Our target is methylated-DNA-protein-cysteine methyltransferase, a protein that repairs DNA by moving an alkyl group from a damaged base onto its own cysteine. The site is a patch of helices and loops where hydrophobic side chains lie among charged ones.

Here is the target sequence: MAILNGSCRLDLWYVHVAWQDDLVYRVRFAREGIAGSVPEEILRYCAGRPADLSSLRSIATEGETTFAKIYRAVRAIPCGETVTYGEVARMVGTAPRAVGAAMARNPTPIVVPCHRVVAKAGIGGFSPDLAIKETLLALERRGDVCTLEKRGVNR

And here is our starting binder, a nanobody of 124 residues: EVQLVESGGGVVQPGRSLRLSCAASGFLFSYSSMHWVRQAPGKGLEWIGNINFRGSTIYNPSLKSLVTISRDDSTNTLYLQMNSLRAEDTAIYYCARATYTFDGDDWTFYLDSWGKGTLVTVSS

Co-folded model of the target and the binder:
Amino acid sequence: MAILNGSCRLDLWYVHVAWQDDLVYRVRFAREGIAGSVPEEILRYCAGRPADLSSLRSIATEGETTFAKIYRAVRAIPCGETVTYGEVARMVGTAPRAVGAAMARNPTPIVVPCHRVVAKAGIGGFSPDLAIKETLLALERRGDVCTLEKRGVNR
Amino acid sequence: EVQLVESGGGVVQPGRSLRLSCAASGFLFSYSSMHWVRQAPGKGLEWIGNINFRGSTIYNPSLKSLVTISRDDSTNTLYLQMNSLRAEDTAIYYCARATYTFDGDDWTFYLDSWGKGTLVTVSS
């Protein structure tokens, strides 16, 4: 099957997704949308509705690179929880700066939930705009997005 | 510096209710999961429960009907409501912030930051 491309709304942004079946190749944020579908669970999540994002896979978690190991640990952070950059770094066996670089270069945000990785005393950064991280965290705080999440870390 | 200061303890009669508070500073409280634990005289630590940043709670099954954990992110304050107190609820009560570890499949926690505690004595 061909790779599909589409977008959906997230607040003032559009979430662009390149995907095939359950495998997500790219998620990015843009100010303009494109025609085409996104995975149903991403559509539900962005709308603040119950979603189980563990049903999707990310290309970024494949392989044995340091970044892939970081993304697998980050993917296991439950909806409604956060961990720190230092906590990710210690458990993956890498430096905190490598975790920061991996978060900034995350090819599939939302599916690899880099917004759930925070600094010790603040929420940290987010590309392309910190307001997106604030939106994603607020969505998880106030919406029903976490109510269908099966604990993906135990599969 | 992480600081957690428990308050609201004291001597209460059996059957009464009590609300404990925990004032938090030095970390991102509003997006942190918070925990209550207690230690009765001569016993080990007993986990009471936690609350995540969306307000979802998990309780020790043996205490589930007796306690309610809540939070106020605007004042960085964690609460423990205890009802129908019994003599066996006499303990030092601590609030705690977890450090998370990843075992390759799951994030688990251990408690590495807590306050000095507040003593609750249930006396007939």

Residues are numbered sequentially along each chain, not by an antibody scheme. Every structure and every effect on binding described here is computed, and none is measured in a laboratory.

At the start, the binder's CDR1 lies against the target's Val118, Ile123 and Leu137, CDR2 meets Gly80 and Arg141, and CDR3 covers the helical surface around Ala76 and Glu87. Each variant is built on the best design so far, the current lead.

We begin in CDR3 with D105S, where the aspartate only grazes the target's Ala76. The predicted effect is favorable for binding, and this variant becomes the current lead. Serine grazes the same alanine, while the binder's Asn52 picks up a contact with the target's Glu81. Shedding a negative charge may help, but the local contacts don't explain the gain.

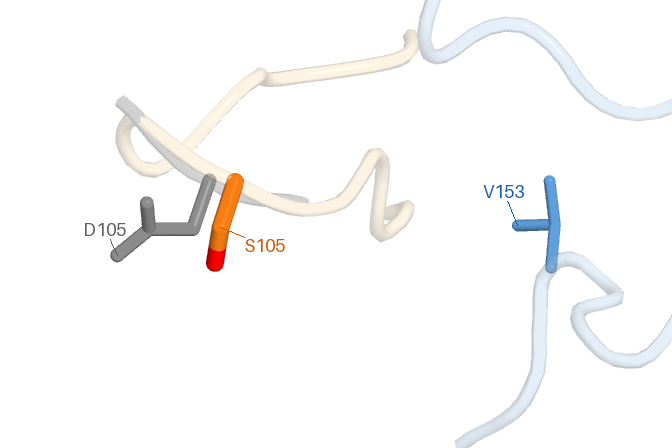
D105S is shown with the target's Val153, with the old side chain in gray, the new one in orange and the target in blue. Only one of the repeated predictions is pictured each time, with dashes for its possible hydrogen bonds; a bond that most other predictions lack is treated as absent in the text.

Further along CDR3, T108Y replaces a threonine that just reaches the target's Val153. The short version: better binding is expected, so we carry it forward. Tyr108 rests against the target's Asn154 and Arg155, although the contact Asn52 just gained disappears. The larger ring probably spans a gap to the target's C-terminal tail that threonine leaves open.

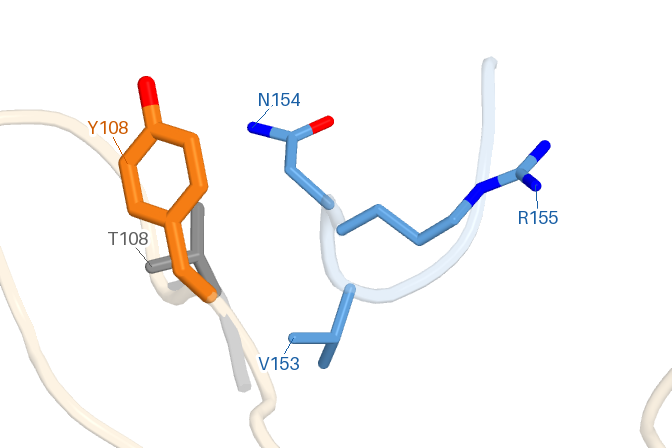
T108Y is shown with the target's Val153, Asn154 and Arg155.

Now take Y100T, also in CDR3. This tyrosine lies against the target's Val83, Glu87 and Val153, and its backbone hydrogen-bonds to Glu87 and Arg90. The binder bearing Y100T is predicted to stick far worse than the current lead, so the tyrosine stays. The variant cannot be placed reliably on the target; presumably a short, branched side chain cannot cover the surface that the ring does.

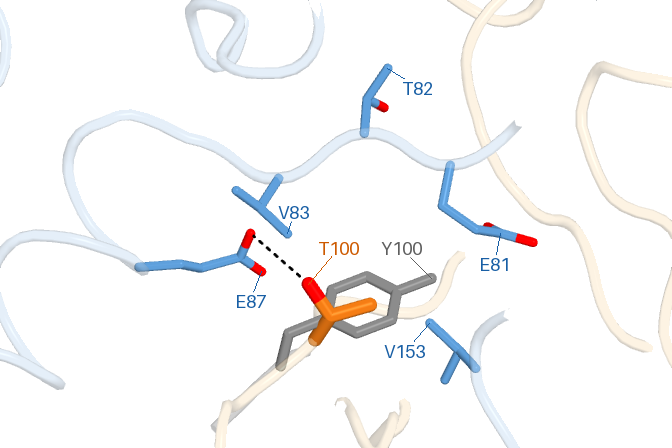
Y100T is shown with the target's Glu81, Val83, Glu87 and Val153.

Next door, T99G removes a side chain at a position that only brushes the target's Glu87 and Arg90. By the model's reckoning, this variant binds about as well as the current lead, which we keep. Glycine still brushes Glu87, and a salt bridge appears between the binder's Asp106 and the target's Arg151. The threonine seems to contribute little.

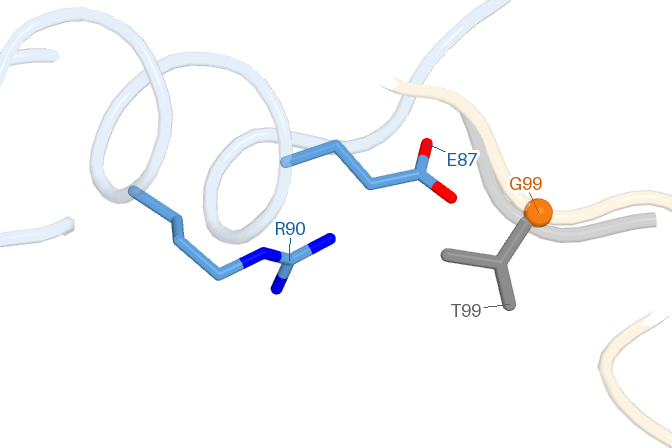
T99G is shown with the target's Glu87 and Arg90.

The next variant combines R54I, T99G and F102G. In CDR2, Arg54 contacts the target's Gly80, Arg141 and Cys146 and hydrogen-bonds to the backbone of Glu140 and Gly143. In CDR3, Thr99 has the light contacts we just met, and Phe102 covers the target's Ala73, Ala76 and Met91. Following these substitutions, the target is expected to be bound better, and all three enter the current lead.

Ile54 sits against the target's Gly80, Glu140, Arg141 and Cys146, while Gly99 skims Glu87 and Gly102 skims Met91. Elsewhere, the binder's Tyr100 gains a hydrogen bond to Glu81, and its Asp112 comes near the like-charged Glu87. Its Leu28 loses a backbone hydrogen bond with Lys120, and its Phe53 loses touch with Glu140. Isoleucine may suit a spot beside the target's Arg141 better than another positive charge, and the glycines may let CDR3 settle differently, but we cannot credit any one substitution.

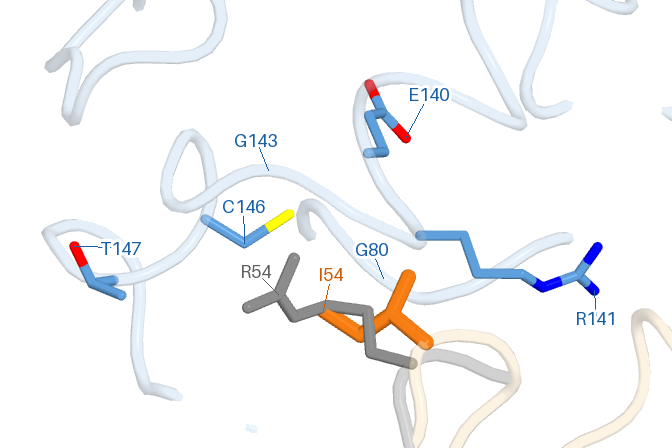
R54I is shown with the target's Gly80, Glu140, Arg141, Gly143 and Cys146.

Y100H changes the tyrosine that now bonds to the target's Glu81 as well as contacting Val83, Glu87 and Val153. The computed effect is strongly unfavorable for binding, and the current lead stands. No dependable pose emerges. Histidine offers a ring, but probably one too small and polar to do the same job.

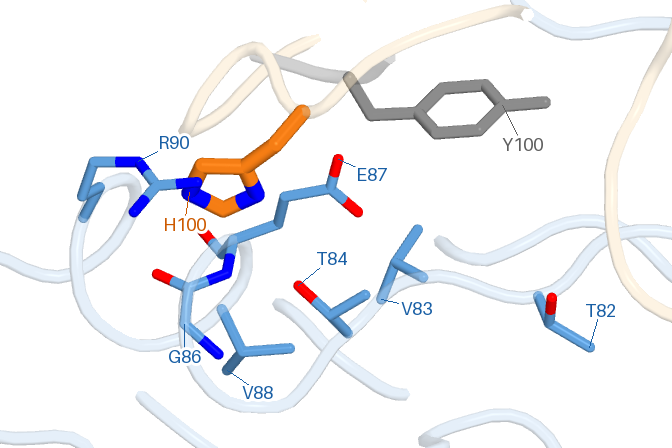
Y100H is laid onto the earlier design's pose, with the target's Val83, Glu87, Val88 and Arg90.

Y100D puts an acid in place of that tyrosine, with its contacts to the target's Glu81, Val83, Glu87 and Val153. In short, the prediction is much worse binding, and we leave it behind. The model gives no trustworthy placement, but aspartate would plausibly lose the ring's packing and be repelled by the glutamates.

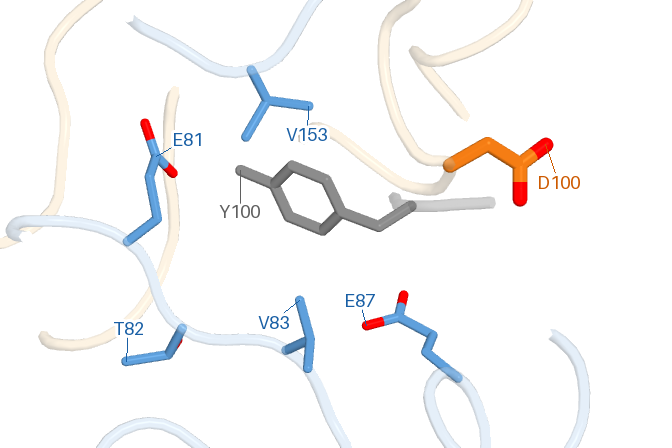
Y100D is laid onto the earlier design's pose, with the target's Glu81, Val83, Glu87 and Val153.

Now consider I54V, G99P and Y100F together. Ile54 lies against the target's Gly80, Glu140, Arg141 and Cys146, Gly99 skims Glu87, and Tyr100 has the contacts just described. The binder bearing this trio is predicted to hold the target far less well than the current lead, and is set aside. Its position on the target is uncertain. Phenylalanine lacks the hydroxyl for bonding to Glu81, proline constrains the loop, and valine has less reach, so any of them could be responsible.

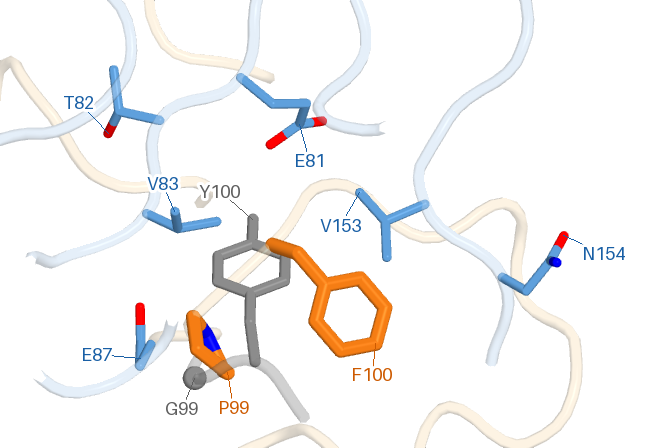
Y100F and G99P are laid onto the earlier design's pose, with the target's Glu81, Val83, Glu87 and Val153.

Another combination is S30M, Y100L and F109Y. Ser30, in CDR1, hydrogen-bonds through its backbone to the target's Arg141, and Tyr100 spans Glu81, Val83, Glu87 and Val153. Phe109, in CDR3, lies along the target's Val153, Asn154 and Arg155, pairing backbones with Asn154. As the model sees it, this variant is a much weaker binder than the current lead, which stays.

Met30 keeps its backbone bond. Leu100 retains the Val83 contact and the backbone bond to Glu87 but loses the rest, and Tyr109 leaves the tail to contact and hydrogen-bond to Glu81. The binder's Ser33 loses its own bond to that glutamate, and its Leu28 and Tyr31 come away from the target's Ile123. The cost appears to be spread across the interface, and we cannot assign it to one substitution.

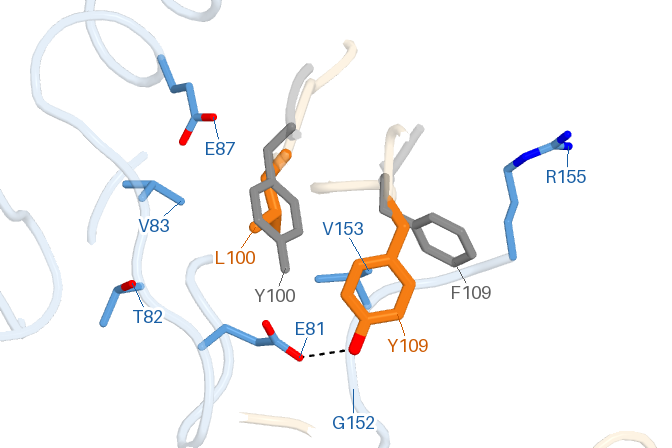
Y100L and F109Y are shown with the target's Glu81, Val83, Glu87, Val153 and Arg155.

Over in CDR1, L28Y replaces a leucine nestled against the target's Val118, Gly122 and Ile123. After this substitution, the target is expected to be bound less well, so we retain leucine. Tyrosine keeps Gly122 and Ile123 but trades Val118 for Ala121, which suggests that the ring fits this hydrophobic spot less snugly.

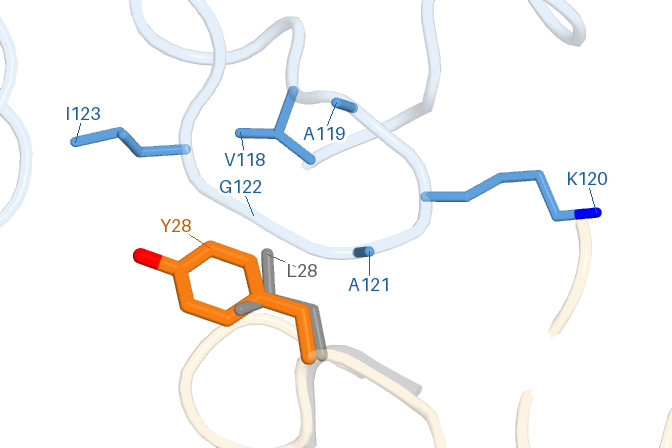
L28Y is shown with the target's loop from Val118 to Ile123.

In the same loop, Y31F removes a hydroxyl. Tyr31 contacts the target's Thr82, Ile123, Leu137 and Arg141, with a backbone hydrogen bond to Thr82. The modelled effect is highly unfavorable for binding, and the current lead is unchanged. There is no reliable pose to inspect. The hydroxyl may matter in these partly polar surroundings, but its bond to Arg141 in the starting design is absent from the current lead, so the contacts don't explain so large a loss.

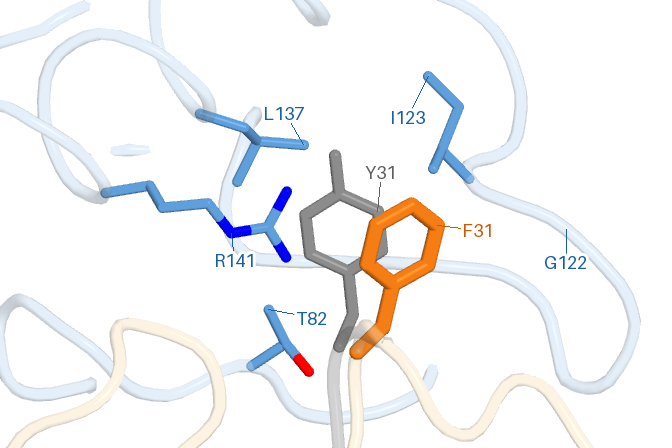
Y31F is laid onto the earlier design's pose, with the target's Thr82, Ile123, Leu137 and Arg141.

Next we have F27M and S33D in CDR1, with G104D in CDR3. Phe27 grazes the target's Lys120, Ser33 hydrogen-bonds to Glu81, and Gly104 just reaches Met91. The short version: far worse binding is predicted, and none is kept. The model cannot settle on a placement. An aspartate facing Glu81 is a plausible source of repulsion, though this variant doesn't isolate it.

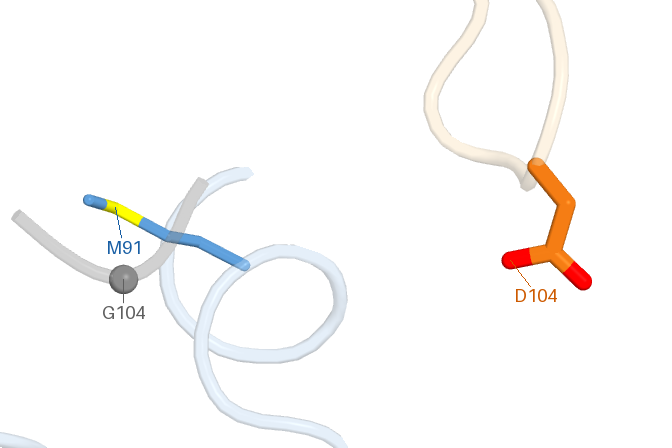
G104D is laid onto the earlier design's pose, with the target's Met91.

W107T takes us to a CDR3 tryptophan that touches the target's Ala73, Ala76, Ile77, Val83, Glu87, Val88 and Met91. It also hydrogen-bonds to the backbone of Ala73 and pairs backbones with Asn154. The binder bearing W107T is computed to stick far worse than the current lead, so tryptophan remains. No convincing complex results, most likely because threonine cannot fill this broad, largely hydrophobic space between helices.

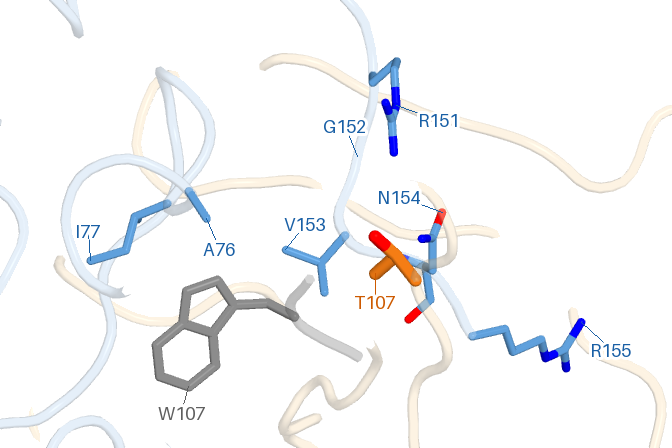
W107T is laid onto the earlier design's pose, with the target's Ala76, Ile77 and Arg151 through Arg155.

Now we combine I54R, G102L and F109D. Ile54 contacts the target's Gly80, Glu140, Arg141 and Cys146, Gly102 skims Met91, and Phe109 lines the tail from Val153 to Arg155. By the model's reckoning, this is a much weaker binder than the current lead, and it goes no further. Its pose is unresolved. Earlier leads accommodate Arg54 and a bulky residue at 102, so suspicion falls on losing the ring at 109, but that remains an inference.

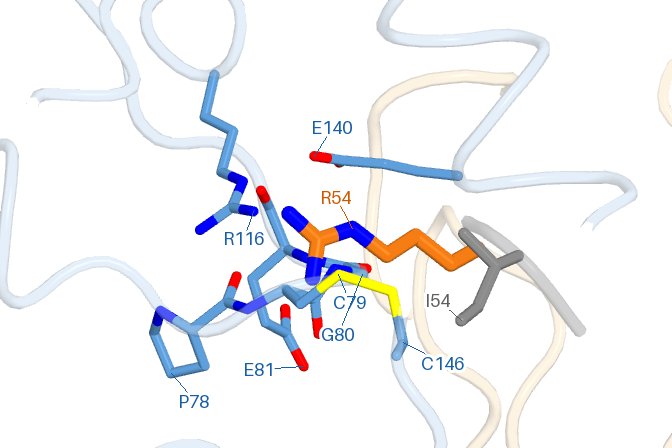
I54R is laid onto the earlier design's pose, with the target's Gly80, Glu81, Glu140 and Cys146.

Y108V replaces the CDR3 tyrosine resting on the target's Asn154 and Arg155. Following this substitution, the target is predicted to be bound worse than by the current lead, so we keep tyrosine. Valine reaches Arg155 but not Asn154. Like the original threonine, it is probably too short to lie along the tail.

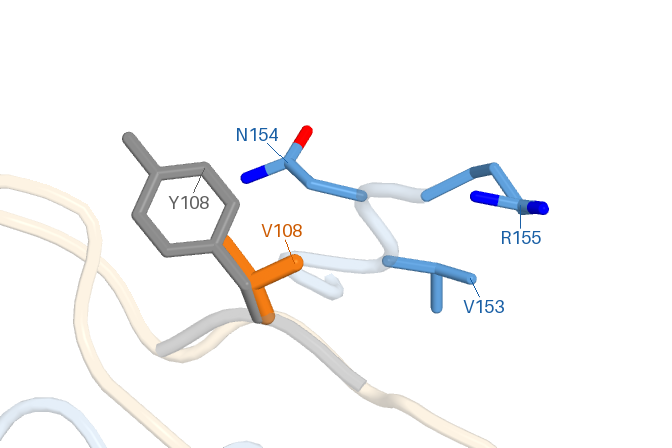
Y108V is shown with the target's Val153, Asn154 and Arg155.

The best design of the series therefore carries R54I, T99G, F102G, D105S and T108Y. It is predicted to bind far better than the start, and its interface is modelled with confidence.

Here is its sequence: EVQLVESGGGVVQPGRSLRLSCAASGFLFSYSSMHWVRQAPGKGLEWIGNINFIGSTIYNPSLKSLVTISRDDSTNTLYLQMNSLRAEDTAIYYCARAGYTGDGSDWYFYLDSWGKGTLVTVSS

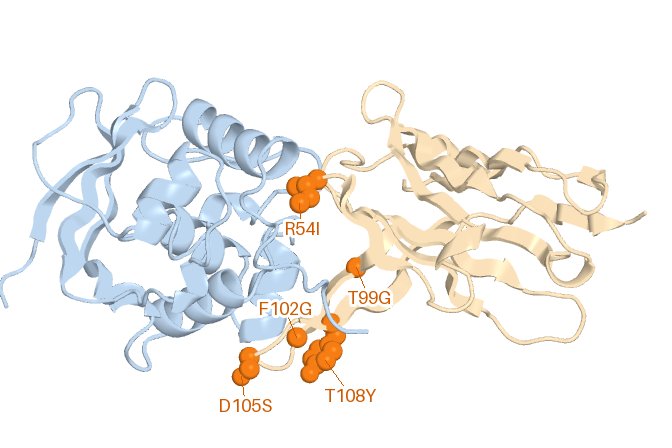
The whole final complex is shown with the target in pale blue, the binder in pale orange and the side chains that differ from the start as orange spheres.

So what does this target want from a binder? The predictions favor an aromatic core: Trp107 between the helices, Tyr100 across the target's Val83 and Glu87 with a bond to Glu81, and Tyr31 against Ile123 and Leu137. They prefer leucine to tyrosine at binder position 28, and tyrosine to a short, branched residue at 108, where it joins Phe109 along the target's tail. Around that core, the binder's Asn52, Phe53 and Ile54 gather at the target's Gly80, its Ser33 bonds to Glu81, and its framework Asp73 pairs with Arg141. Serine is favored over aspartate at 105, while Ile54, Gly99 and Gly102 are supported as a group.

The predictions argue against shrinking the binder's Tyr100, Trp107 or Tyr108, and against taking the hydroxyl from Tyr31. More tentatively, since the evidence comes from combined substitutions, they favor keeping acidic side chains out of position 33, which faces the target's Glu81, and position 109, where a ring lies along the tail.